# Reworking a nanobody interface on a DUF2283 domain-containing protein

The target is a DUF2283 domain-containing protein from Actinomycetota.

Target sequence: MSLRAGPYTFNHVTYDGPSDVLYAAIASPGAAAERRPTPEAHVLRFDSRGRFAGIILVSPREQLEREGGVFISLPDGSRARVQGFDRLLGDTNEY

Starting nanobody, with residues numbered straight along the chain: DVQLVESGGGLVQPGGSLRLSCAASESIFKLHNMAWYRQGPGEQRELVAVILRDGRTFYADSVKGRFTISRDNAKNMVYLLMSNLRPEDTAVYYCNRTDPGPWGQGTQVTVSS

Every structure and every verdict in this talk was computed; nobody measured binding, so better and worse describe predictions only.

## Variant 1: arginine for Thr98, glutamate for Asp99

The first variant put arginine in place of Thr98 and glutamate in place of Asp99, neighbours in the binder's third loop, CDR3. Thr98 packed on the target's Ala41 and Val58 and hydrogen-bonded to Ser59. Asp99 formed a salt bridge with Arg66 and packed on Gln63, but sat near the like-charged Glu62 and Glu67.

The pair was predicted to be tolerated, with no clear change, so the starting design stayed in place. Arg98 made a salt bridge with Glu62 and reached the backbone of Glu40, Val58 and Ser59, while Glu99 made only slight contact. The new charge pairing probably offset the lost one.

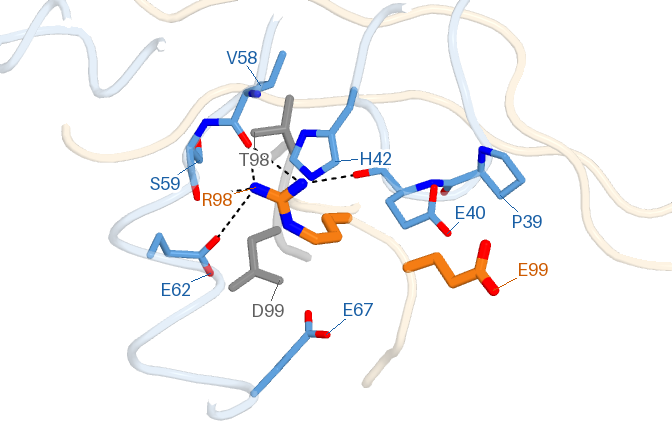
Arginine in place of Thr98 and glutamate in place of Asp99, near target residues Glu40, Ser59 and Glu62; old side chains are gray, new ones orange and the target's residues blue. Throughout, dashed lines are the polar contacts of just the one model drawn; only those that persist from model to model count as bonds in the text.

## Variant 2: leucine for Arg56, glutamine for Thr98

Next, leucine took the place of Arg56 and glutamine the place of Thr98. Arg56, in the second loop, CDR2, hydrogen-bonded to the target's Tyr23 and packed on it. Thr98 had the contacts just described.

This combination was expected to hurt badly, and the best design so far was kept. The model gave no trustworthy placement for the complex, so new contacts cannot be read. Leucine cannot replace arginine's polar contact with Tyr23, which may have contributed, but the two substitutions were not separated.

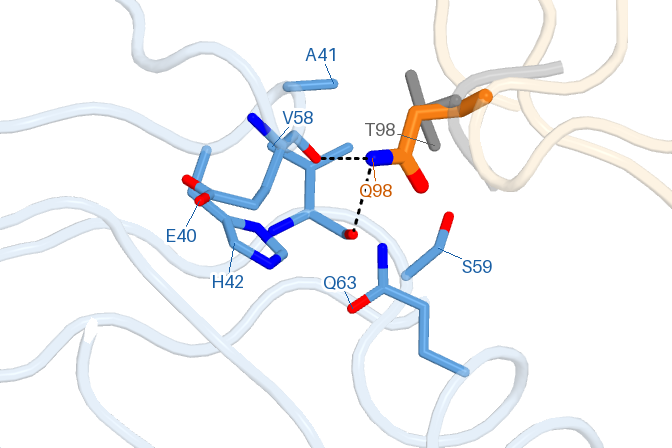
Glutamine in place of Thr98, near target residues Ala41, Val58 and Ser59.

## Variant 3: alanine for Thr57, histidine for Asp99

Here alanine replaced Thr57, and histidine replaced Asp99. Thr57, in CDR2, made only slight contact with the target's Arg35. Asp99 still held its salt bridge with Arg66, close to two target glutamates.

The modelled interface improved, and this variant became the best design so far. Ala57 made no lasting contact. The side chain of His99 hydrogen-bonded to the backbone of Val58 and Ser59 and packed on Ser59, Glu62 and Gln63; its own backbone hydrogen-bonded to Arg66. Removing a negative charge from beside Glu62 and Glu67 may have helped, though the share owed to Ala57 is unknown.

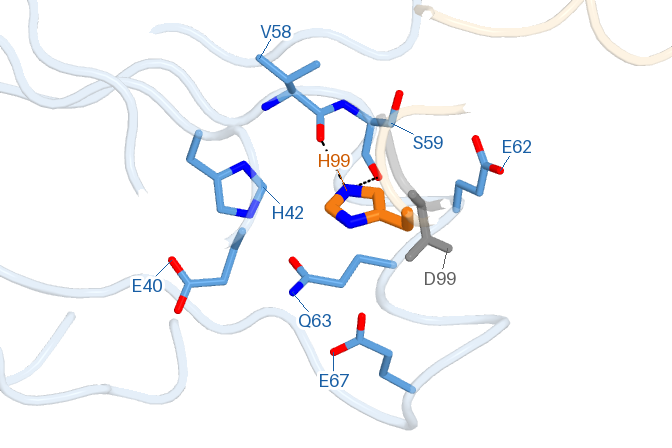
Histidine in place of Asp99, near target residues Val58, Ser59, Glu62 and Gln63.

## Variant 4: phenylalanine for Val50, serine for Thr98

The following variant carried phenylalanine in place of Val50 and serine in place of Thr98. Val50, at the start of CDR2, packed on the target's Ala41. Thr98 packed on Ala41 and Val58 and hydrogen-bonded to Ser59.

Together the substitutions were predicted to be damaging, so they were not carried forward. Phe50 spread over Pro37, Ala41, Val43 and Val58, and Ser98 kept only the hydrogen bond to Ser59. Elsewhere, the binder's Lys64 and His99 each lost a hydrogen bond to the target. The larger aromatic ring touched more, yet its bulk may have disturbed its surroundings.

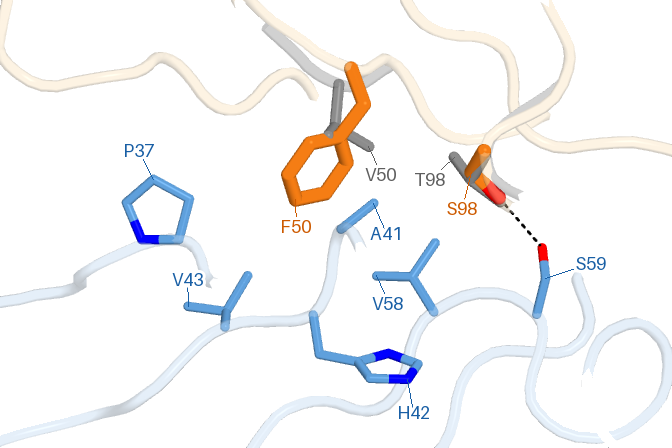
Serine in place of Thr98 and phenylalanine in place of Val50, near target residues Pro37, Ala41, Val58 and Ser59.

## Variant 5: leucine for Arg53, alanine for Thr98

In this variant leucine stood in place of Arg53 and alanine in place of Thr98. Arg53, in CDR2, used its side chain to hydrogen-bond to the backbone of the target's Pro18. Thr98 again contributed packing on Ala41 and Val58 and a hydrogen bond to Ser59.

The outcome was predicted to be advantageous, and the variant became the best design so far. Both new side chains touched the target only lightly: Leu53 at Ser19, Ala98 around Val58 and Ser59. The gains lay elsewhere, with the binder's Asp1 forming a salt bridge with Arg66 and its Leu47 packing on Pro37. That opposite-charge pairing may explain part of the improvement, which the lighter direct contacts do not.

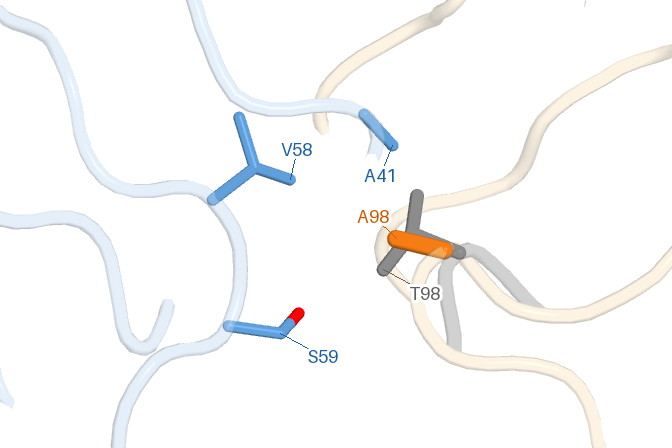
Alanine in place of Thr98, near target residues Ala41, Val58 and Ser59.

## Variant 6: glutamate for Arg56, aspartate for His99

Now glutamate replaced Arg56, and aspartate replaced His99, restoring the starting residue there. Arg56 hydrogen-bonded to the target's Tyr23 and packed on it. The side chain of His99 hydrogen-bonded to the backbone of Glu40, Val58 and Ser59.

Again the modelled interface improved, and this pair was carried forward as the best design so far. Glu56 formed a salt bridge with the target's Arg35, and Asp99 regained its salt bridge with Arg66, along with its two acidic neighbours. Nearby, Tyr37 gained a hydrogen bond to the backbone of Pro39, and Ala98 now packed on Val58. Placing negative binder side chains opposite positive target residues is a likely reason, but neither substitution can claim the credit alone.

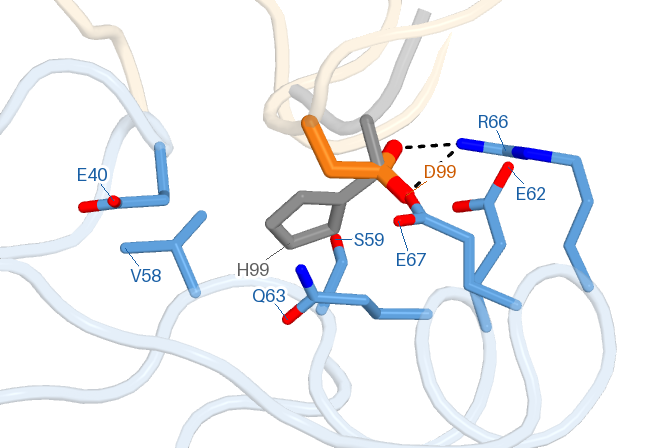
Aspartate in place of His99, near target residues Glu62, Gln63, Arg66 and Glu67.

## Variant 7: histidine for Asn33, asparagine for Asp99

This time histidine went in place of Asn33 and asparagine in place of Asp99. Asn33, in the first loop, CDR1, hydrogen-bonded through its side chain to the backbone of the target's Ser19 and to Ser59, and packed on Val58. Asp99 held the salt bridge with Arg66.

The pair was expected to hurt severely, and the best design so far stood. His33 kept the hydrogen bond to Ser19 and packed on Ser19, Val21 and Val58, but lost the one to Ser59. Asn99 hydrogen-bonded to the backbone of Glu62 and, through its own backbone, to Arg66. The larger ring at position 33 may have suited this tight polar spot poorly; losing the charge at 99 could also have mattered.

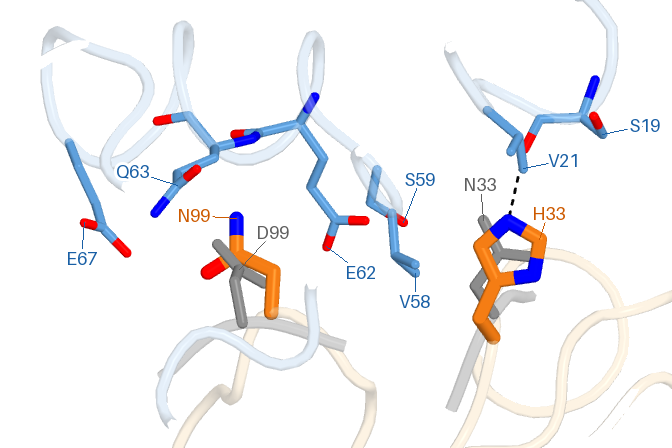
Asparagine in place of Asp99 and histidine in place of Asn33, near target residues Ser19, Val58, Ser59 and Glu62.

## Variant 8: aspartate for Glu56, tyrosine for Asp99

Aspartate in place of Glu56 and tyrosine in place of Asp99 came next. Each original residue held a salt bridge, Glu56 with the target's Arg35 and Asp99 with Arg66.

The modelled interface deteriorated, and the substitutions were dropped. Asp56 nevertheless kept its salt bridge with Arg35, while Tyr99 packed on Gln63, Arg66 and Glu67 and hydrogen-bonded to Glu67. Tyrosine cannot replace the negative charge facing Arg66, a possible cost, although aspartate's shorter side chain at 56 may share the blame.

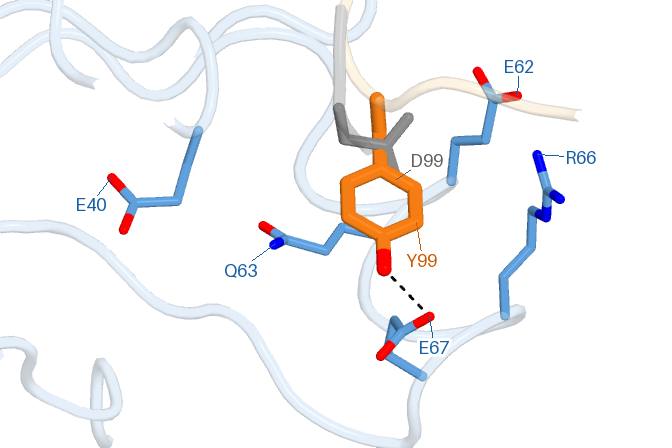
Tyrosine in place of Asp99, near target residues Gln63, Arg66 and Glu67.

## Variant 9: proline for Ala98, valine for Pro100

Both changes here fell in CDR3: proline in place of Ala98 and valine in place of Pro100. Ala98 packed on the target's Val58, and the backbone of Pro100 hydrogen-bonded to Arg66.

The result was predicted to be damaging, so the best design so far did not change. Pro98 packed on both Ala41 and Val58, and Val100 packed on Arg66, but the backbone hydrogen bond was gone and Asp99 no longer packed on Gln63. The contacts do not settle the cause: the first variant lost that same hydrogen bond without a clear penalty.

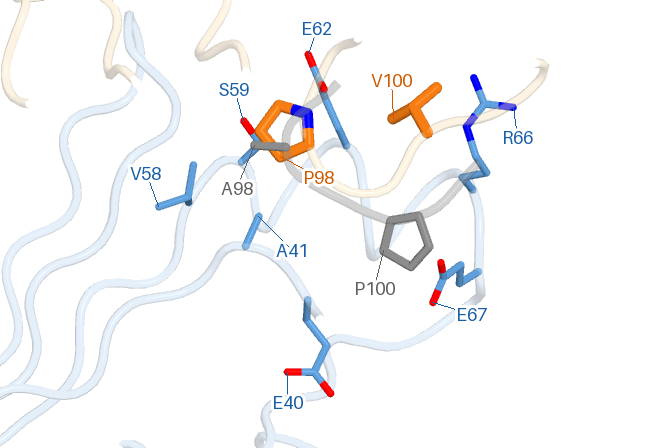
Proline in place of Ala98 and valine in place of Pro100, near target residues Ala41, Val58 and Arg66.

## Variant 10: leucine for His32, glutamate for Pro100

Leucine then replaced His32 in CDR1, and glutamate replaced Pro100 in CDR3. The side chain of His32 hydrogen-bonded to the backbone of the target's Pro18 and packed on Ser19. Pro100 offered its backbone hydrogen bond to Arg66.

No clear change was predicted; the pair was tolerated but not adopted. Leu32 still packed on Ser19, and Glu100 packed on Glu67 despite the like charge. Retained packing at Ser19 may be why losing histidine's polar contact cost so little.

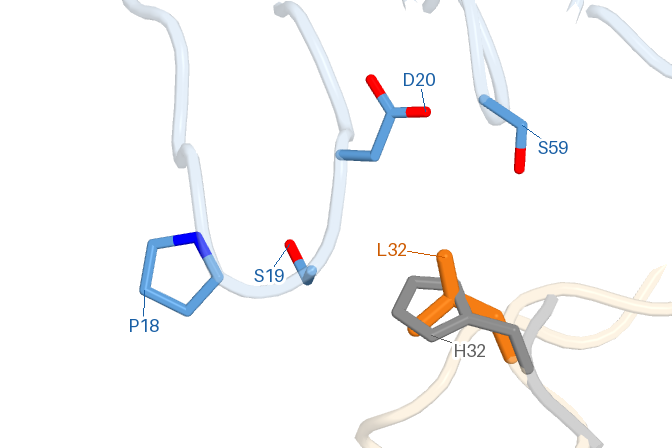
Leucine in place of His32, near target residues Pro18, Ser19, Asp20 and Ser59.

## Variant 11: aspartate for Asn33, valine for Tyr59

In this case aspartate took the place of Asn33, and valine that of Tyr59. Asn33 bridged the target's Ser19 and Ser59 with hydrogen bonds and packed on Val58. Tyr59, near the end of CDR2, only grazed Pro37.

A large loss was predicted, and the best design so far remained. No reliable placement emerged, so the contacts cannot explain the loss. Aspartate is close to asparagine in size but carries a negative charge, which may be unwelcome where a neutral polar group had fitted.

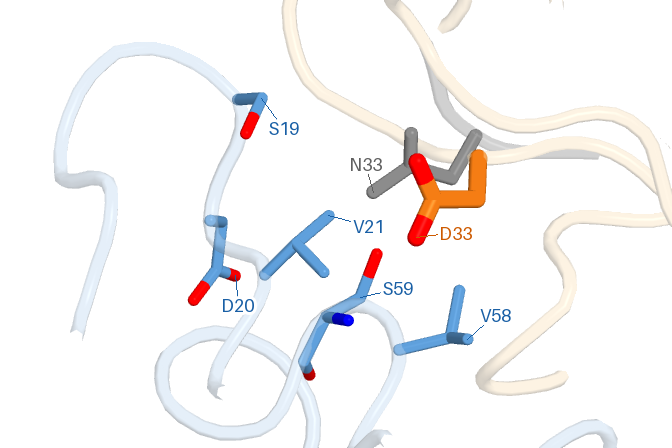
Aspartate in place of Asn33, laid onto the earlier design's pose, near target residues Ser19, Val58 and Ser59.

## Variant 12: arginine for Phe58, tyrosine for Arg97

Another variant set arginine in place of Phe58 and tyrosine in place of Arg97. Phe58, in CDR2, packed on the target's Arg35, Val43 and Ile56. Arg97, in CDR3, formed a salt bridge with Glu62 while lying near the like-charged Arg66.

The pair was predicted to be severely damaging and was set aside. Once more the model could not place the complex with confidence. A positive charge at 58 would probably sit badly beside Arg35 and the greasy Val43 and Ile56, though the change at 97 remains a possible contributor.

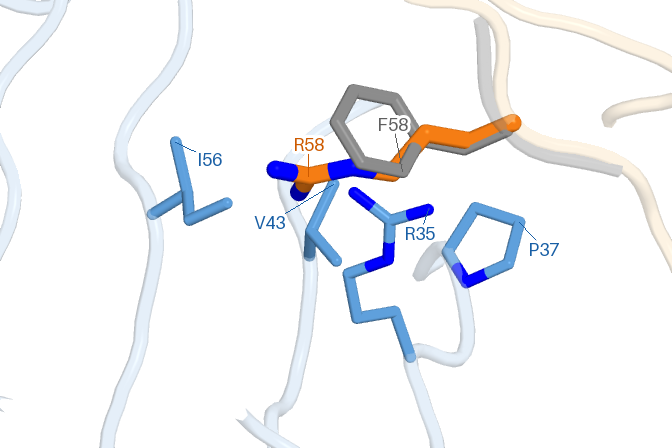
Arginine in place of Phe58, laid onto the earlier design's pose, near target residues Arg35, Val43 and Ile56.

## Variant 13: histidine for Asn33, glutamate for Asp99

Histidine returned in place of Asn33, now with glutamate in place of Asp99. At stake were asparagine's hydrogen bonds to the target's Ser19 backbone and Ser59, and aspartate's salt bridge with Arg66.

The modelled interface deteriorated sharply, and the best design so far was retained. His33 again kept the contact with Ser19 but not the hydrogen bond to Ser59. Glu99 preserved the salt bridge with Arg66. With the charge at 99 intact, suspicion leans towards the bulkier histidine, without proving it.

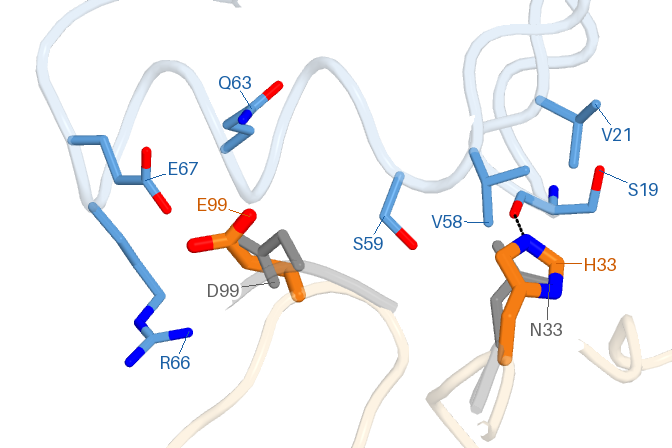
Glutamate in place of Asp99 and histidine in place of Asn33, near target residues Ser19, Val58, Ser59 and Arg66.

## Variant 14: serine for Asn33, histidine for Arg97

Serine in place of Asn33 was combined with histidine in place of Arg97. The first site supplied the hydrogen bonds to the target's Ser19 and Ser59; the second, the salt bridge with Glu62.

This was expected to hurt a great deal, and neither change was kept. The predicted placement was too uncertain to interpret. Serine is polar but smaller than asparagine, so it may not span the same contacts.

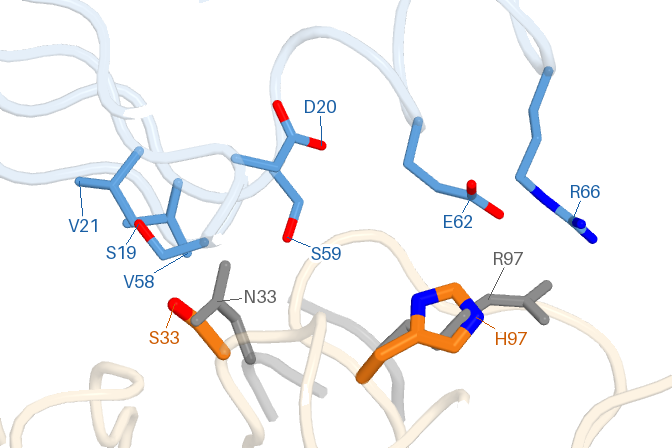
Serine in place of Asn33 and histidine in place of Arg97, near target residues Ser19, Ser59, Glu62 and Arg66.

## Variant 15: glutamine for Asn33, glutamine for Leu52

Glutamine was then introduced twice, in place of Asn33 and in place of Leu52. Asn33 had its familiar polar contacts, and Leu52, in CDR2, packed on the target's Val21 and Val58.

Predicted damage was again large, leaving the best design so far unchanged. With no dependable pose, only the chemistry can guide us: a polar side chain at 52 is probably a poor match for two valines, and glutamine is longer than asparagine at 33.

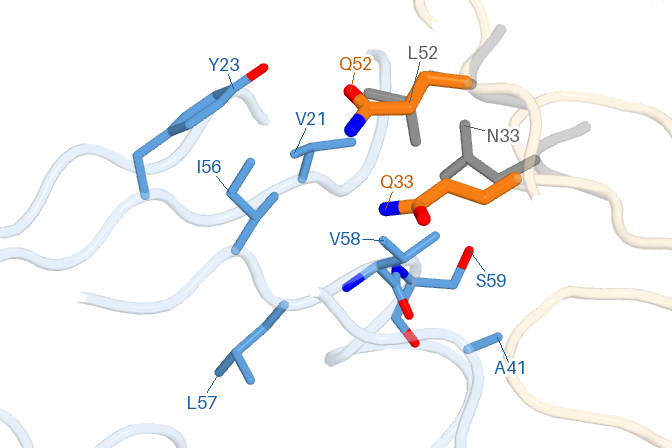
Glutamine in place of Asn33 and of Leu52, laid onto the earlier design's pose, near target residues Val21, Val58 and Ser59.

## Variant 16: serine for Arg97, glycine for Asp99

Two charged CDR3 residues were exchanged here, with serine in place of Arg97 and glycine in place of Asp99. They held salt bridges with the target's Glu62 and Arg66 respectively, and each also lay near like charge.

The variant was predicted to be tolerated, roughly level with the best design so far, which was kept. Ser97 and Gly99 made only faint contact, while Leu47 gained packing on Thr38 and Pro100 on Glu67. Losing the attractions may have been balanced by losing the repulsions.

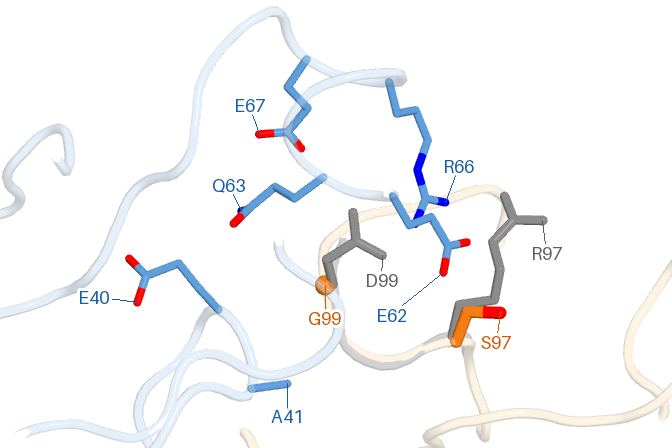
Glycine in place of Asp99 and serine in place of Arg97, near target residues Glu62, Arg66 and Glu67.

## Variant 17: lysine for Ala98, tyrosine for Asp99

Lysine in place of Ala98 was joined by tyrosine in place of Asp99. Ala98 packed on the target's Val58, and Asp99 made its salt bridge with Arg66.

Little change was predicted in either direction, and the best design so far held its place. Lys98 found no steady partner, Tyr99 brushed Gln63 and Glu67, and the backbone hydrogen bond from Pro100 to Arg66 disappeared. These thinner contacts do not explain why the prediction held level.

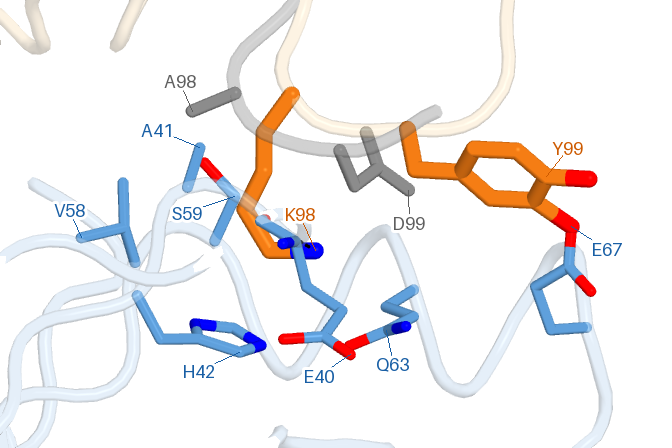
Tyrosine in place of Asp99 and lysine in place of Ala98, near target residues Val58, Gln63 and Glu67.

## Variant 18: asparagine for Tyr59, glutamate for Asp99

Asparagine replaced Tyr59, and glutamate replaced Asp99. Tyr59 had only a slight contact with the target's Pro37; Asp99 paired with Arg66 and packed on Gln63.

The two were predicted to be tolerated, with no clear gain, and were not carried forward. Asn59 still grazed Pro37, and Glu99 kept the salt bridge with Arg66. Conserved charge at 99 probably accounts for much of that stability.

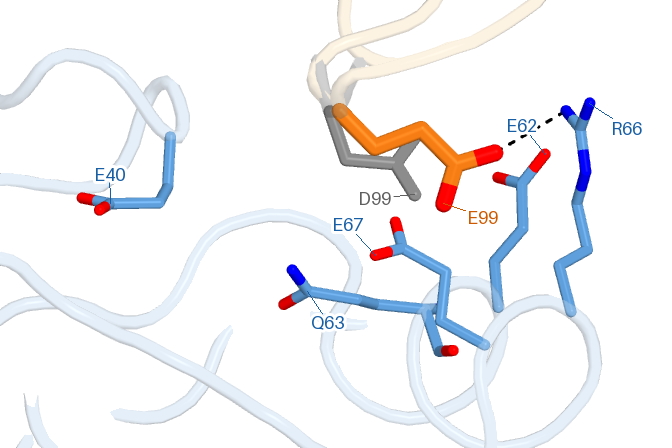
Glutamate in place of Asp99, near target residues Glu62, Gln63, Arg66 and Glu67.

## The overall best design

The overall best was variant 6, with a large predicted gain over the start. It carries leucine in place of Arg53, glutamate in place of Arg56, and alanine in place of both Thr57 and Thr98. Position 99 is aspartate, as it was at the outset.

Final nanobody sequence: DVQLVESGGGLVQPGGSLRLSCAASESIFKLHNMAWYRQGPGEQRELVAVILLDGEAFYADSVKGRFTISRDNAKNMVYLLMSNLRPEDTAVYYCNRADPGPWGQGTQVTVSS

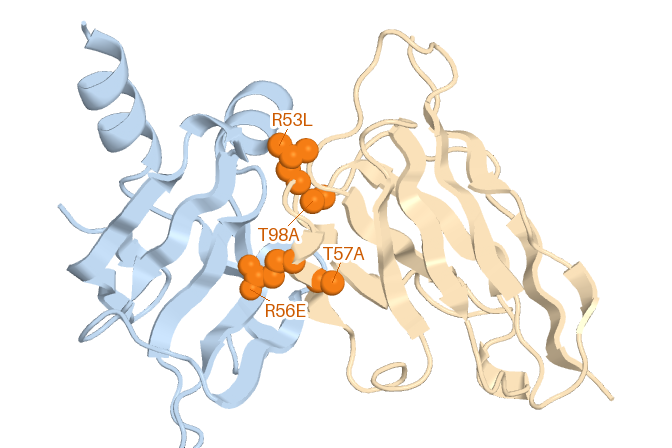
The whole final complex, with the target pale blue, the binder pale orange and the side chains that differ from the start as orange spheres.

## What this target wants from a binder

The predictions most consistently favor asparagine at binder position 33, facing the target's Ser19, Val58 and Ser59. Histidine, aspartate, serine and glutamine all appeared in strongly damaging pairs. The evidence is firmest for histidine, which failed with two different partners, one of them a glutamate at 99 that was tolerated elsewhere.

Around the target's valines, the predictions favor nonpolar side chains: leucine at 52 and phenylalanine at 58. Glutamine and arginine there belonged to strongly damaging pairs, though neither was tested alone. Valine at 50 also looks preferable to bulky phenylalanine, with the same caution.

At 56, glutamate opposite Arg35 is favored. Leucine and aspartate both came in losing pairs, and aspartate kept the salt bridge, so charge alone may not be enough. At 98, small alanine came with an improvement, while lysine was tolerated; serine, proline and glutamine sat in losing pairs.

Other positions look more forgiving. Position 99 accepted glutamate, tyrosine or glycine in some pairs, so its salt bridge with Arg66 seems useful but not essential. Serine at 97, and leucine at 32 with glutamate at 100, were also tolerated in their pairs. Leucine at 53 and alanine at 57 came with gains whose source was never isolated.

What to avoid, on these predictions, is disturbing Asn33, putting polar or positively charged groups against the nonpolar patch, and assuming that more contacts mean a better interface.